# Mutating a nanobody against a phage tail assembly protein

The target is a phage tail assembly protein, or possibly one domain of it: MVQVRVHETPSAVAESPVKSDQVRDASGRVITLRELDPVQESRLTVAVGPEMAINVMYMNMYAFPAAAVADIDGEEYPLPQNPKQIEGMLAILGKSGLKAISASLRARAKDEDDEATATAAKN

Starting nanobody, numbered sequentially along the chain: QVQLQESGGGLVQPGGSLRLSCAASGSSFSFSYMGWYRQAPGKQRELVAAIVLGILIGYADSVKGRFTISRDNAKNTVYLQMNSLKPEDTAVYYCTAATSGYAGEYWGQGTQVTVSS

Backbone model:
Amino acid sequence: MVQVRVHETPSAVAESPVKSDQVRDASGRVITLRELDPVQESRLTVAVGPEMAINVMYMNMYAFPAAAVADIDGEEYPLPQNPKQIEGMLAILGKSGLKAISASLRARAKDEDDEATATAAKN
Amino acid sequence: QVQLQESGGGLVQPGGSLRLSCAASGSSFSFSYMGWYRQAPGKQRELVAAIVLGILIGYADSVKGRFTISRDNAKNTVYLQMNSLKPEDTAVYYCTAATSGYAGEYWGQGTQVTVSS
Repeated sequence: MVQVRVHETPSAVAESPVKSDQVRDASGRVITLRELDPVQESRLTVAVGPEMAINVMYMNMYAFPAAAVADIDGEEYPLPQNPKQIEGMLAILGKSGLKAISASLRARAKDEDDEATATAAKN
Repeated sequence: QVQLQESGGGLVQPGGSLRLSCAASGSSFSFSYMGWYRQAPGKQRELVAAIVLGILIGYADSVKGRFTISRDNAKNTVYLQMNSLKPEDTAVYYCTAATSGYAGEYWGQGTQVTVSS
């Protein structure tokens, strides 16, 4: 008697899925992002100081991405309160973390822009 | 899509004045940042003036006291009043705006300002 068994290939253990407010960077860290409200944006503007706050390239490339980090692998981070804390977060993120956050922020902005355009077209 | 359109550039004699305007279209966004940069031939683009959160106003040292930035939130329009113009103010002036630091900024196509006798 020949017994033939069909084995399903064991599924690879998948990493836990990320939530909609999270990104996974190239090093595998799960970064939870906060959305800044106007009060928090005002606080960030104070934190960077008036000379850097008017530099839109610095704010978009570095300050806002650093401020967006709420949590990395379960470790919570508050909104940065000074340039040293911004630099500290950038050092923690490195190129991989910053790239993942920047890509996520650009994707969110595109979705909002597309919805605004669609709403205008309906009117 | 958001589009920024500059206007008001031109040729002016030293000591003269120009008023630049930049209107945002294609969006109902409230911009937290609006500002002006300029680029002279052979030079890097440099900040001229900006309004952040409607309250923080900054100017490059070279234009303080001569240039005034203002904005009309209802029209999503930013203005640059340029007085006492000098030949070194000759540049292409670019409008920029941002709704949030998460996504980057928008740029206009630029308007030429030429200050020459």

All structures and binding effects here are computed predictions, and experiments could show otherwise.

1. L56W leaves predicted binding essentially unchanged. In the nanobody's CDR2, leucine lies against target P50 and I54, whereas tryptophan keeps P50 and exchanges I54 for T45 and V46. One hydrophobic contact patch seems about as useful as the other, and the starting design remains the baseline.

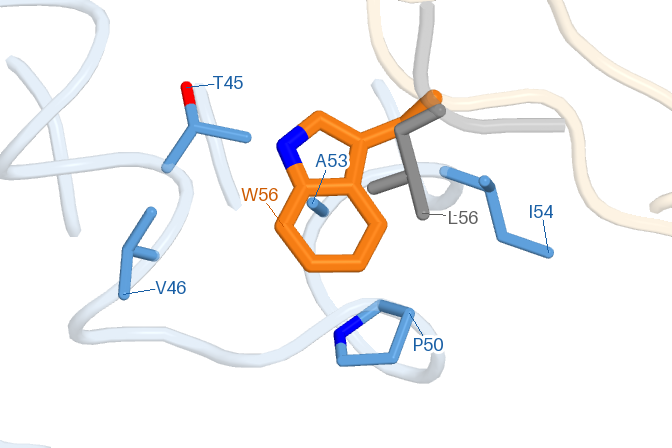
L56W beside target T45, V46, P50, A53 and I54, with the old side chain gray, the new one orange and target residues blue. Dashes in these pictures mark polar contacts in a single prediction; some don't hold up in repeat predictions, and the text doesn't count them.

2. A98T is predicted to diminish binding. This CDR3 alanine only grazes target V56 and N60, and with threonine the model cannot place the nanobody reliably. A branched side chain may crowd the base of the loop, though there are no new contacts to confirm it.

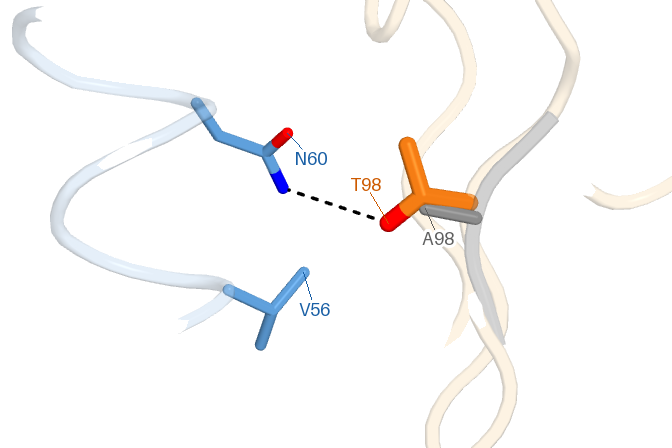
A98T with target V56 and N60.

3. Y33H+G58D+A98P is less likely to bind, by the model. In the baseline, CDR1 Y33 hydrogen-bonds to the backbone of target I54 and rests against I54 and V56. Nanobody G58, in CDR2, brushes target I54, and A98 is similarly marginal. The candidate has no dependable pose, and the loss cannot be assigned to any one mutation.

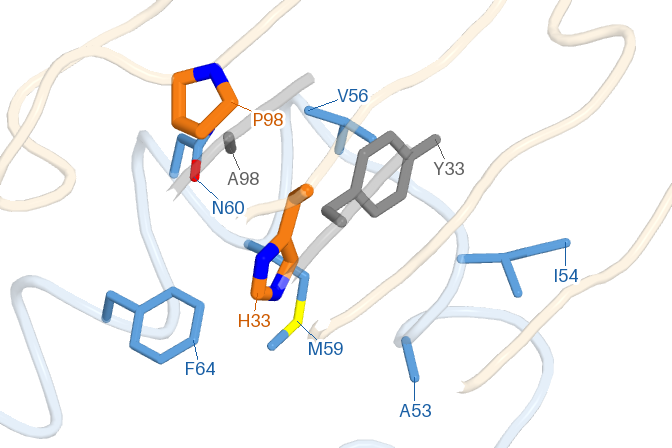
Y33H and A98P near target A53, I54, V56, M59, N60 and F64.

4. With G101D, predicted binding is reduced. The CDR3 glycine makes only a glancing contact with target F64, and the aspartate version has no well-defined placement. Negative charge may be unwelcome near target E41 and E112, or the loop may simply need glycine.

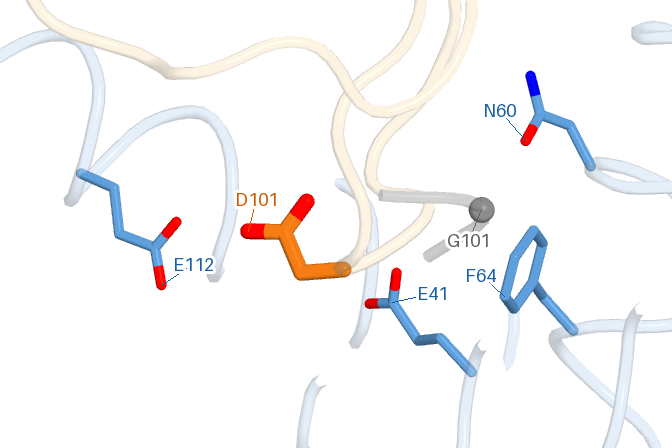
G101D laid onto the baseline pose, with target E41, N60, F64 and E112.

5. G101Y also lowers predicted binding. A tyrosine ring could in principle stack against target F64, but again no reliable complex emerges. Since a neutral residue fares poorly too, glycine's small size or backbone freedom is a likelier explanation than charge alone.

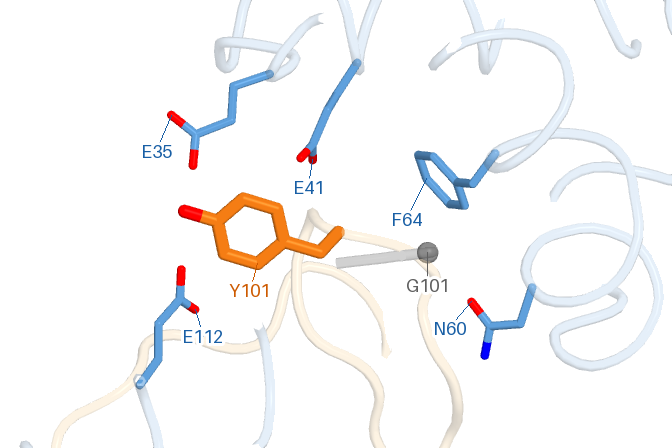
G101Y laid onto the baseline pose, with target E35, E41, N60, F64 and E112.

6. A50V makes binding less likely in the model. The CDR2 alanine sits against target I54, as do nanobody Y33, L47 and V52. Valine leaves the pose uncertain, perhaps because this cluster has no room for extra methyl groups.

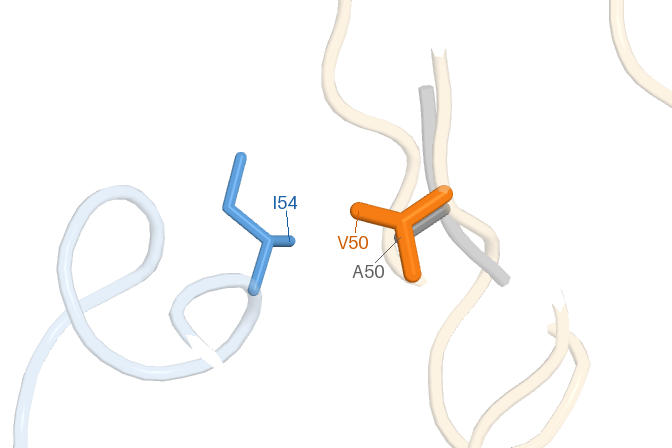
A50V next to target I54.

7. F29R is predicted to boost binding greatly. The CDR1 phenylalanine lies against target D113 and A116, while arginine contacts A109 and forms a salt bridge with E112. Nanobody L53 also gains contact with target E41. A positive charge probably suits this acidic stretch of helix better than a nonpolar ring. F29R enters the baseline.

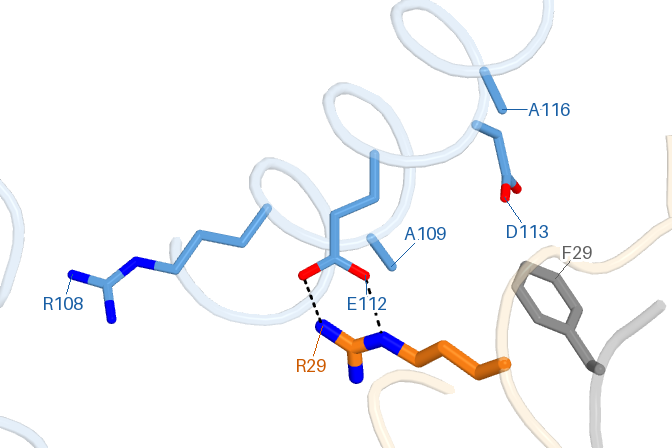
F29R with target R108, A109, E112, D113 and A116.

8. G101R sharply reduces predicted binding. Where glycine skims target E41 and F64, arginine forms a salt bridge with the first and leans on the second. Despite other new contacts, however, nanobody L53 loses target E41 and S42, and nanobody L56 loses target P50. The attractive local pairing appears to come at the expense of CDR2's fit.

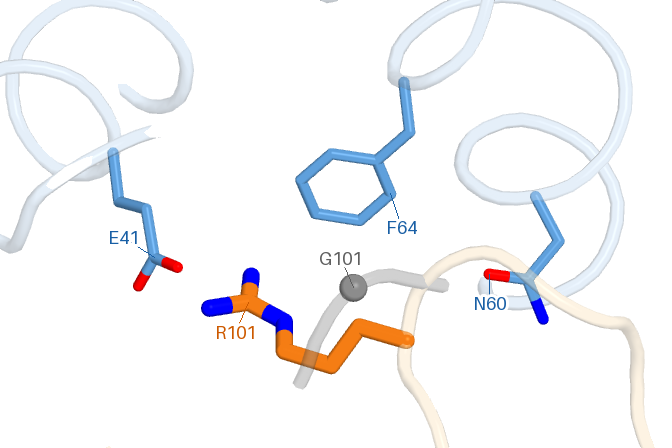
G101R with target E41, N60 and F64.

9. S32Y+L56Y+E105Y is more likely to bind, by the model. In CDR1, Y32 trades serine's hydrogen bond to target E41 for contact with M59 and F64. In CDR2, Y56 spreads over target T45, V46, G49, P50 and A53 and hydrogen-bonds to the V46 backbone. In CDR3, Y105 gives up glutamate's hydrogen bond to target N60, keeps V56 and adds M57 and M61. Nanobody R29 also gains a salt bridge with target E35. Broader hydrophobic coverage plausibly helps, but the individual contributions are unresolved. All three mutations join the baseline.

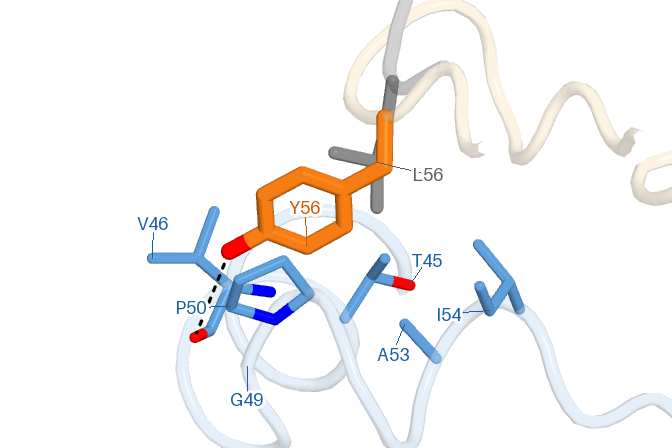
L56Y with target T45, V46, G49, P50, A53 and I54.

10. For G26A+G101R+A103S, predicted binding falls steeply. CDR1 position 26 loses its faint contact with target D113. In CDR3, R101 again engages target E41 and F64, while position 103 swaps contact with target R106 for a backbone hydrogen bond to N60. The pose shifts, and nanobody R29 loses its salt bridges to target E35 and E112, pairing with D113 instead. G101R is a suspect given its effect alone, but the others may contribute.

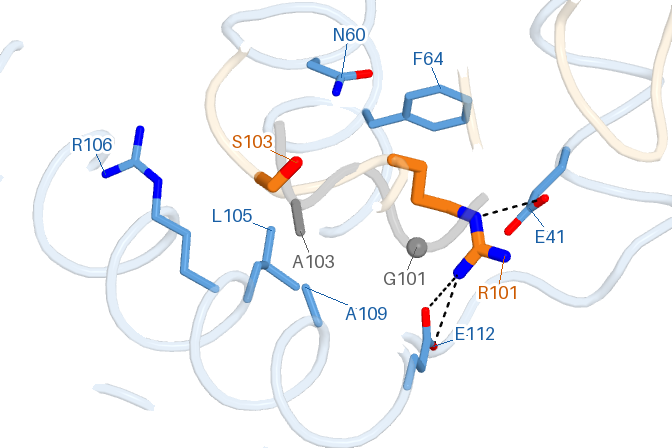
A103S and G101R among target E41, N60, F64, L105, R106, A109 and E112.

11. Y33V is predicted to diminish binding severely. Tyrosine's hydrogen bond to the target I54 backbone and its contact with that residue disappear, leaving valine scarcely reaching V56. Nanobody Y102 also loses target E41 and F64. Valine is hydrophobic, but it seems too short here and has no side-chain hydrogen-bond donor.

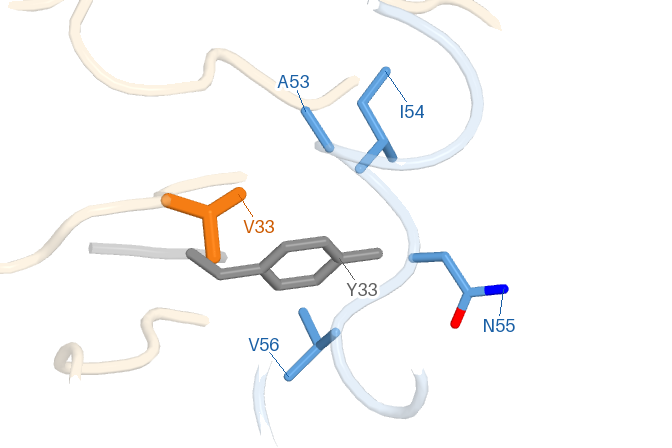
Y33V with target A53, I54, N55 and V56.

12. Y33M+Y102N+A103V is much less likely to bind, by the model. M33 retains target V56 but loses I54 and the hydrogen bond. In CDR3, N102 touches target L105, giving up tyrosine's contact with F64 and hydrogen bond to E41, although nanobody S100 picks these up. V103 stays against target R106. Removing two aromatic anchors is a plausible cause, but the effects cannot be separated.

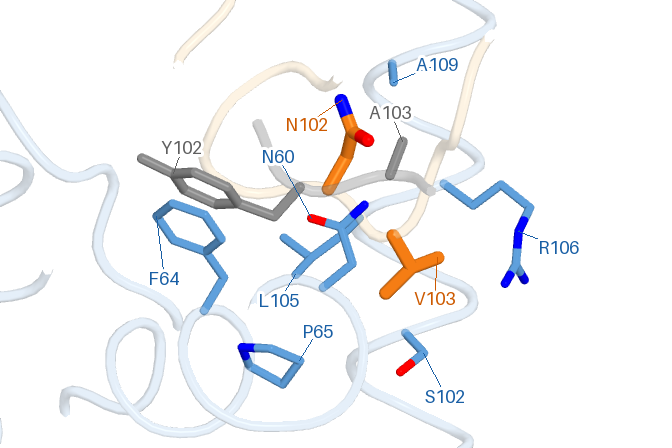
Y102N and A103V among target N60, F64, P65, S102, L105, R106 and A109.

13. With Y33W, predicted binding is improved. Tryptophan preserves tyrosine's contacts with target I54 and V56, and its backbone hydrogen bonding takes in A53 as well as I54. Together with the earlier substitutions, this suggests that the site favors a large aromatic ring carrying a donor. W33 is carried into the baseline.

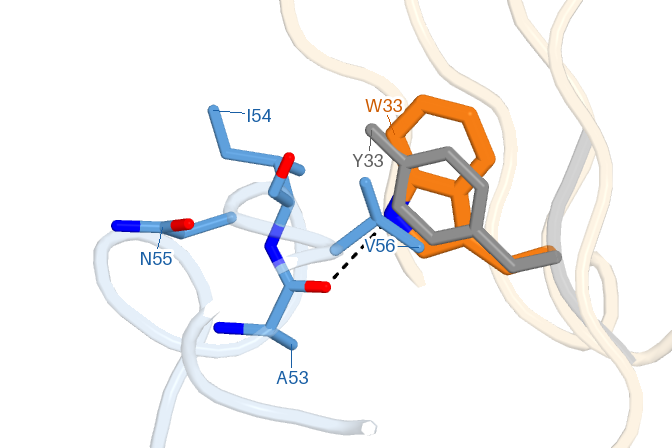
Y33W with target A53, I54, N55 and V56.

14. A103R weakens predicted binding. Alanine nestles against target S102, L105 and R106, with a backbone hydrogen bond to R106. Arginine leaves these for contact with A109 and a salt bridge with E112. That acid is already a partner of nanobody R29, so the new pairing may not repay the loss of a close fit.

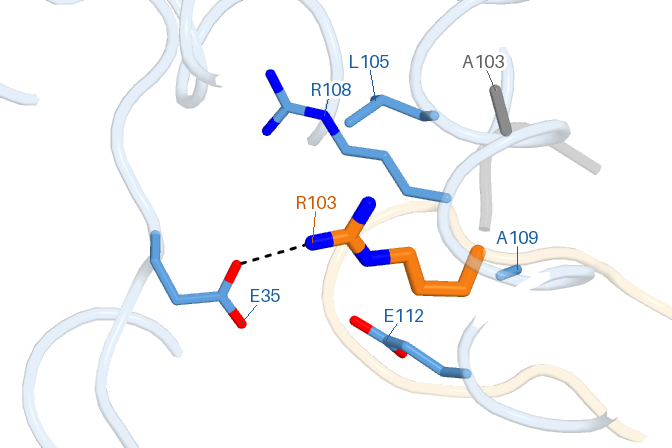
A103R, with the old binder laid onto the new pose, near target E35, L105, R108, A109 and E112.

15. Y56N+G101L+Y106K brings a large drop in predicted binding, and the model finds no trustworthy pose. The candidate removes the ring covering target T45, V46, G49, P50 and A53, replaces the sensitive nanobody G101, and alters a CDR3 tyrosine that just reaches target D113. The first two changes look most suspect, but none is isolated here.

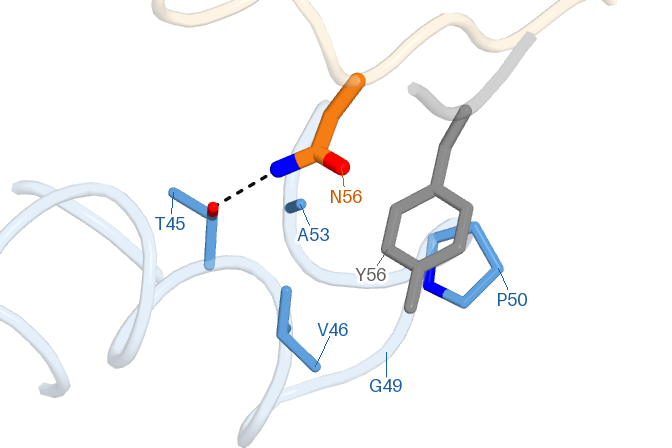
Y56N with target T45, V46, G49, P50 and A53.

16. Y105P is predicted to boost binding. Proline keeps tyrosine's contacts with target V56 and M57 and adds N60. Its compact ring may fit this helix surface more closely while stiffening CDR3 next to G104, whose backbone hydrogen-bonds to target N60. The baseline takes on P105.

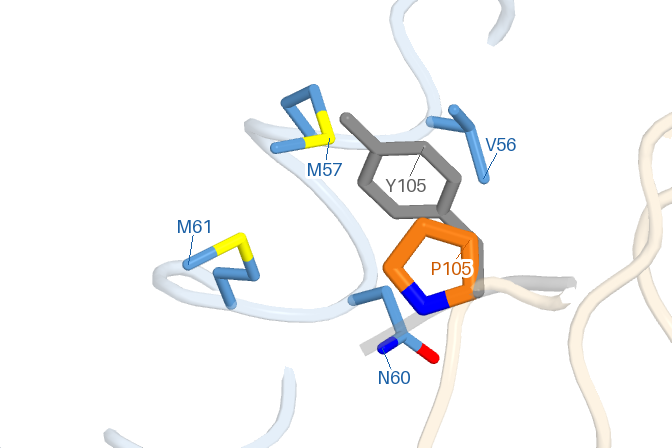
Y105P with target V56, M57, N60 and M61.

17. After P105M, predicted binding is reduced. Methionine holds target V56 but loses M57 and N60. Elsewhere, nanobody W33 loses its hydrogen bond to target A53, and framework Y37 and L47 lose target V56 and I54, respectively. Proline's shape and rigidity thus seem to matter more than hydrophobicity alone.

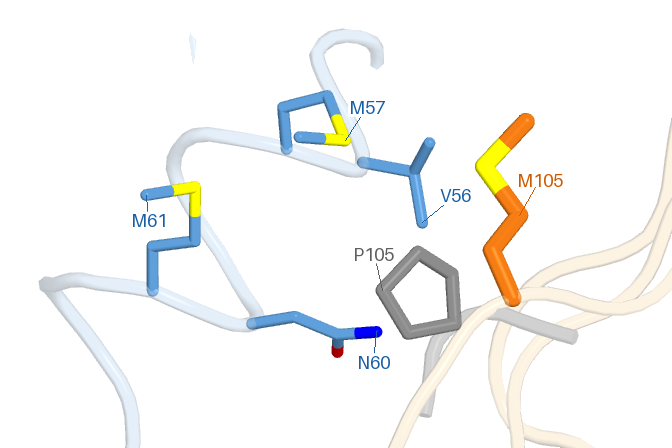
P105M with target V56, M57, N60 and M61.

18. G104N leaves the nanobody far less likely to bind, by the model. The CDR3 glycine's backbone hydrogen bond to target N60 vanishes, and asparagine only brushes N60 and R106. Nanobody Y102 loses its hydrogen bond to target E41, and A103 loses target R106. Glycine probably permits a loop conformation that supports all these interactions.

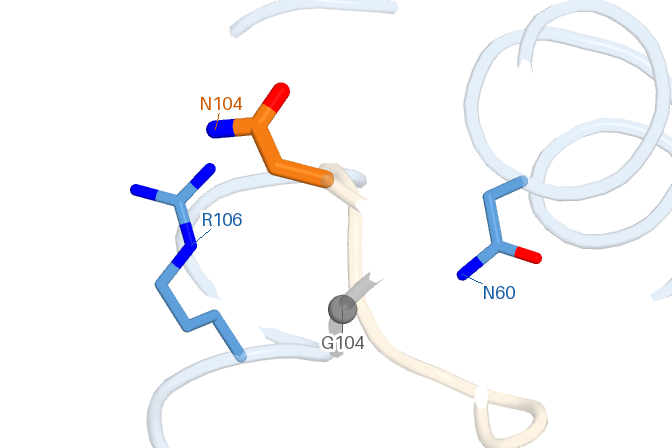
G104N with target N60 and R106.

The best design overall is candidate 16, which carries F29R+S32Y+Y33W+L56Y+E105P. It has a confidently modelled interface and is predicted to bind far better than the starting nanobody.

Final sequence: QVQLQESGGGLVQPGGSLRLSCAASGSSRSFYWMGWYRQAPGKQRELVAAIVLGIYIGYADSVKGRFTISRDNAKNTVYLQMNSLKPEDTAVYYCTAATSGYAGPYWGQGTQVTVSS

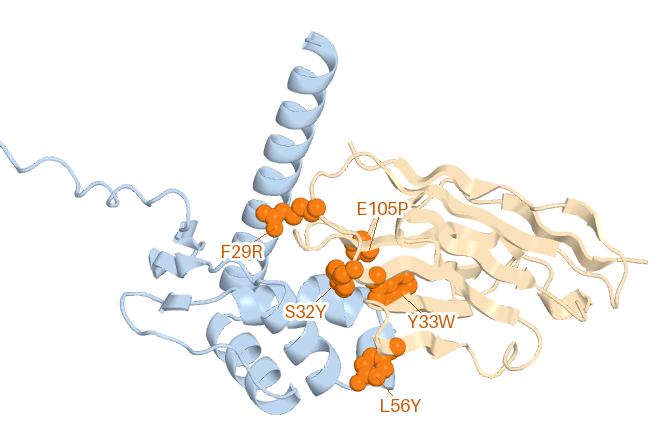
The final complex, with the target pale blue, the nanobody pale orange and side chains that differ from the start as orange spheres.

The predictions favor a binder that closely surrounds target I54 and V56. Nanobody position 33 does best with tryptophan, a large ring that can also hydrogen-bond to the target backbone, supported by Y37, L47, V52 and a small A50. Compact proline suits position 105, against target V56, M57 and N60, and arginine suits position 29, facing target E35 and E112. Tyrosines at 32 and 56 cover target M59 and F64 and the surface from T45 to A53, respectively, though they were introduced only as part of a combination. Nanobody Y102 links target E41 and F64.

The predictions also favor keeping CDR3 small at A98, G101, A103 and G104. They argue against replacing the ring at 33 with an aliphatic side chain, enlarging A50, or adding a salt bridge that displaces contacts already in place.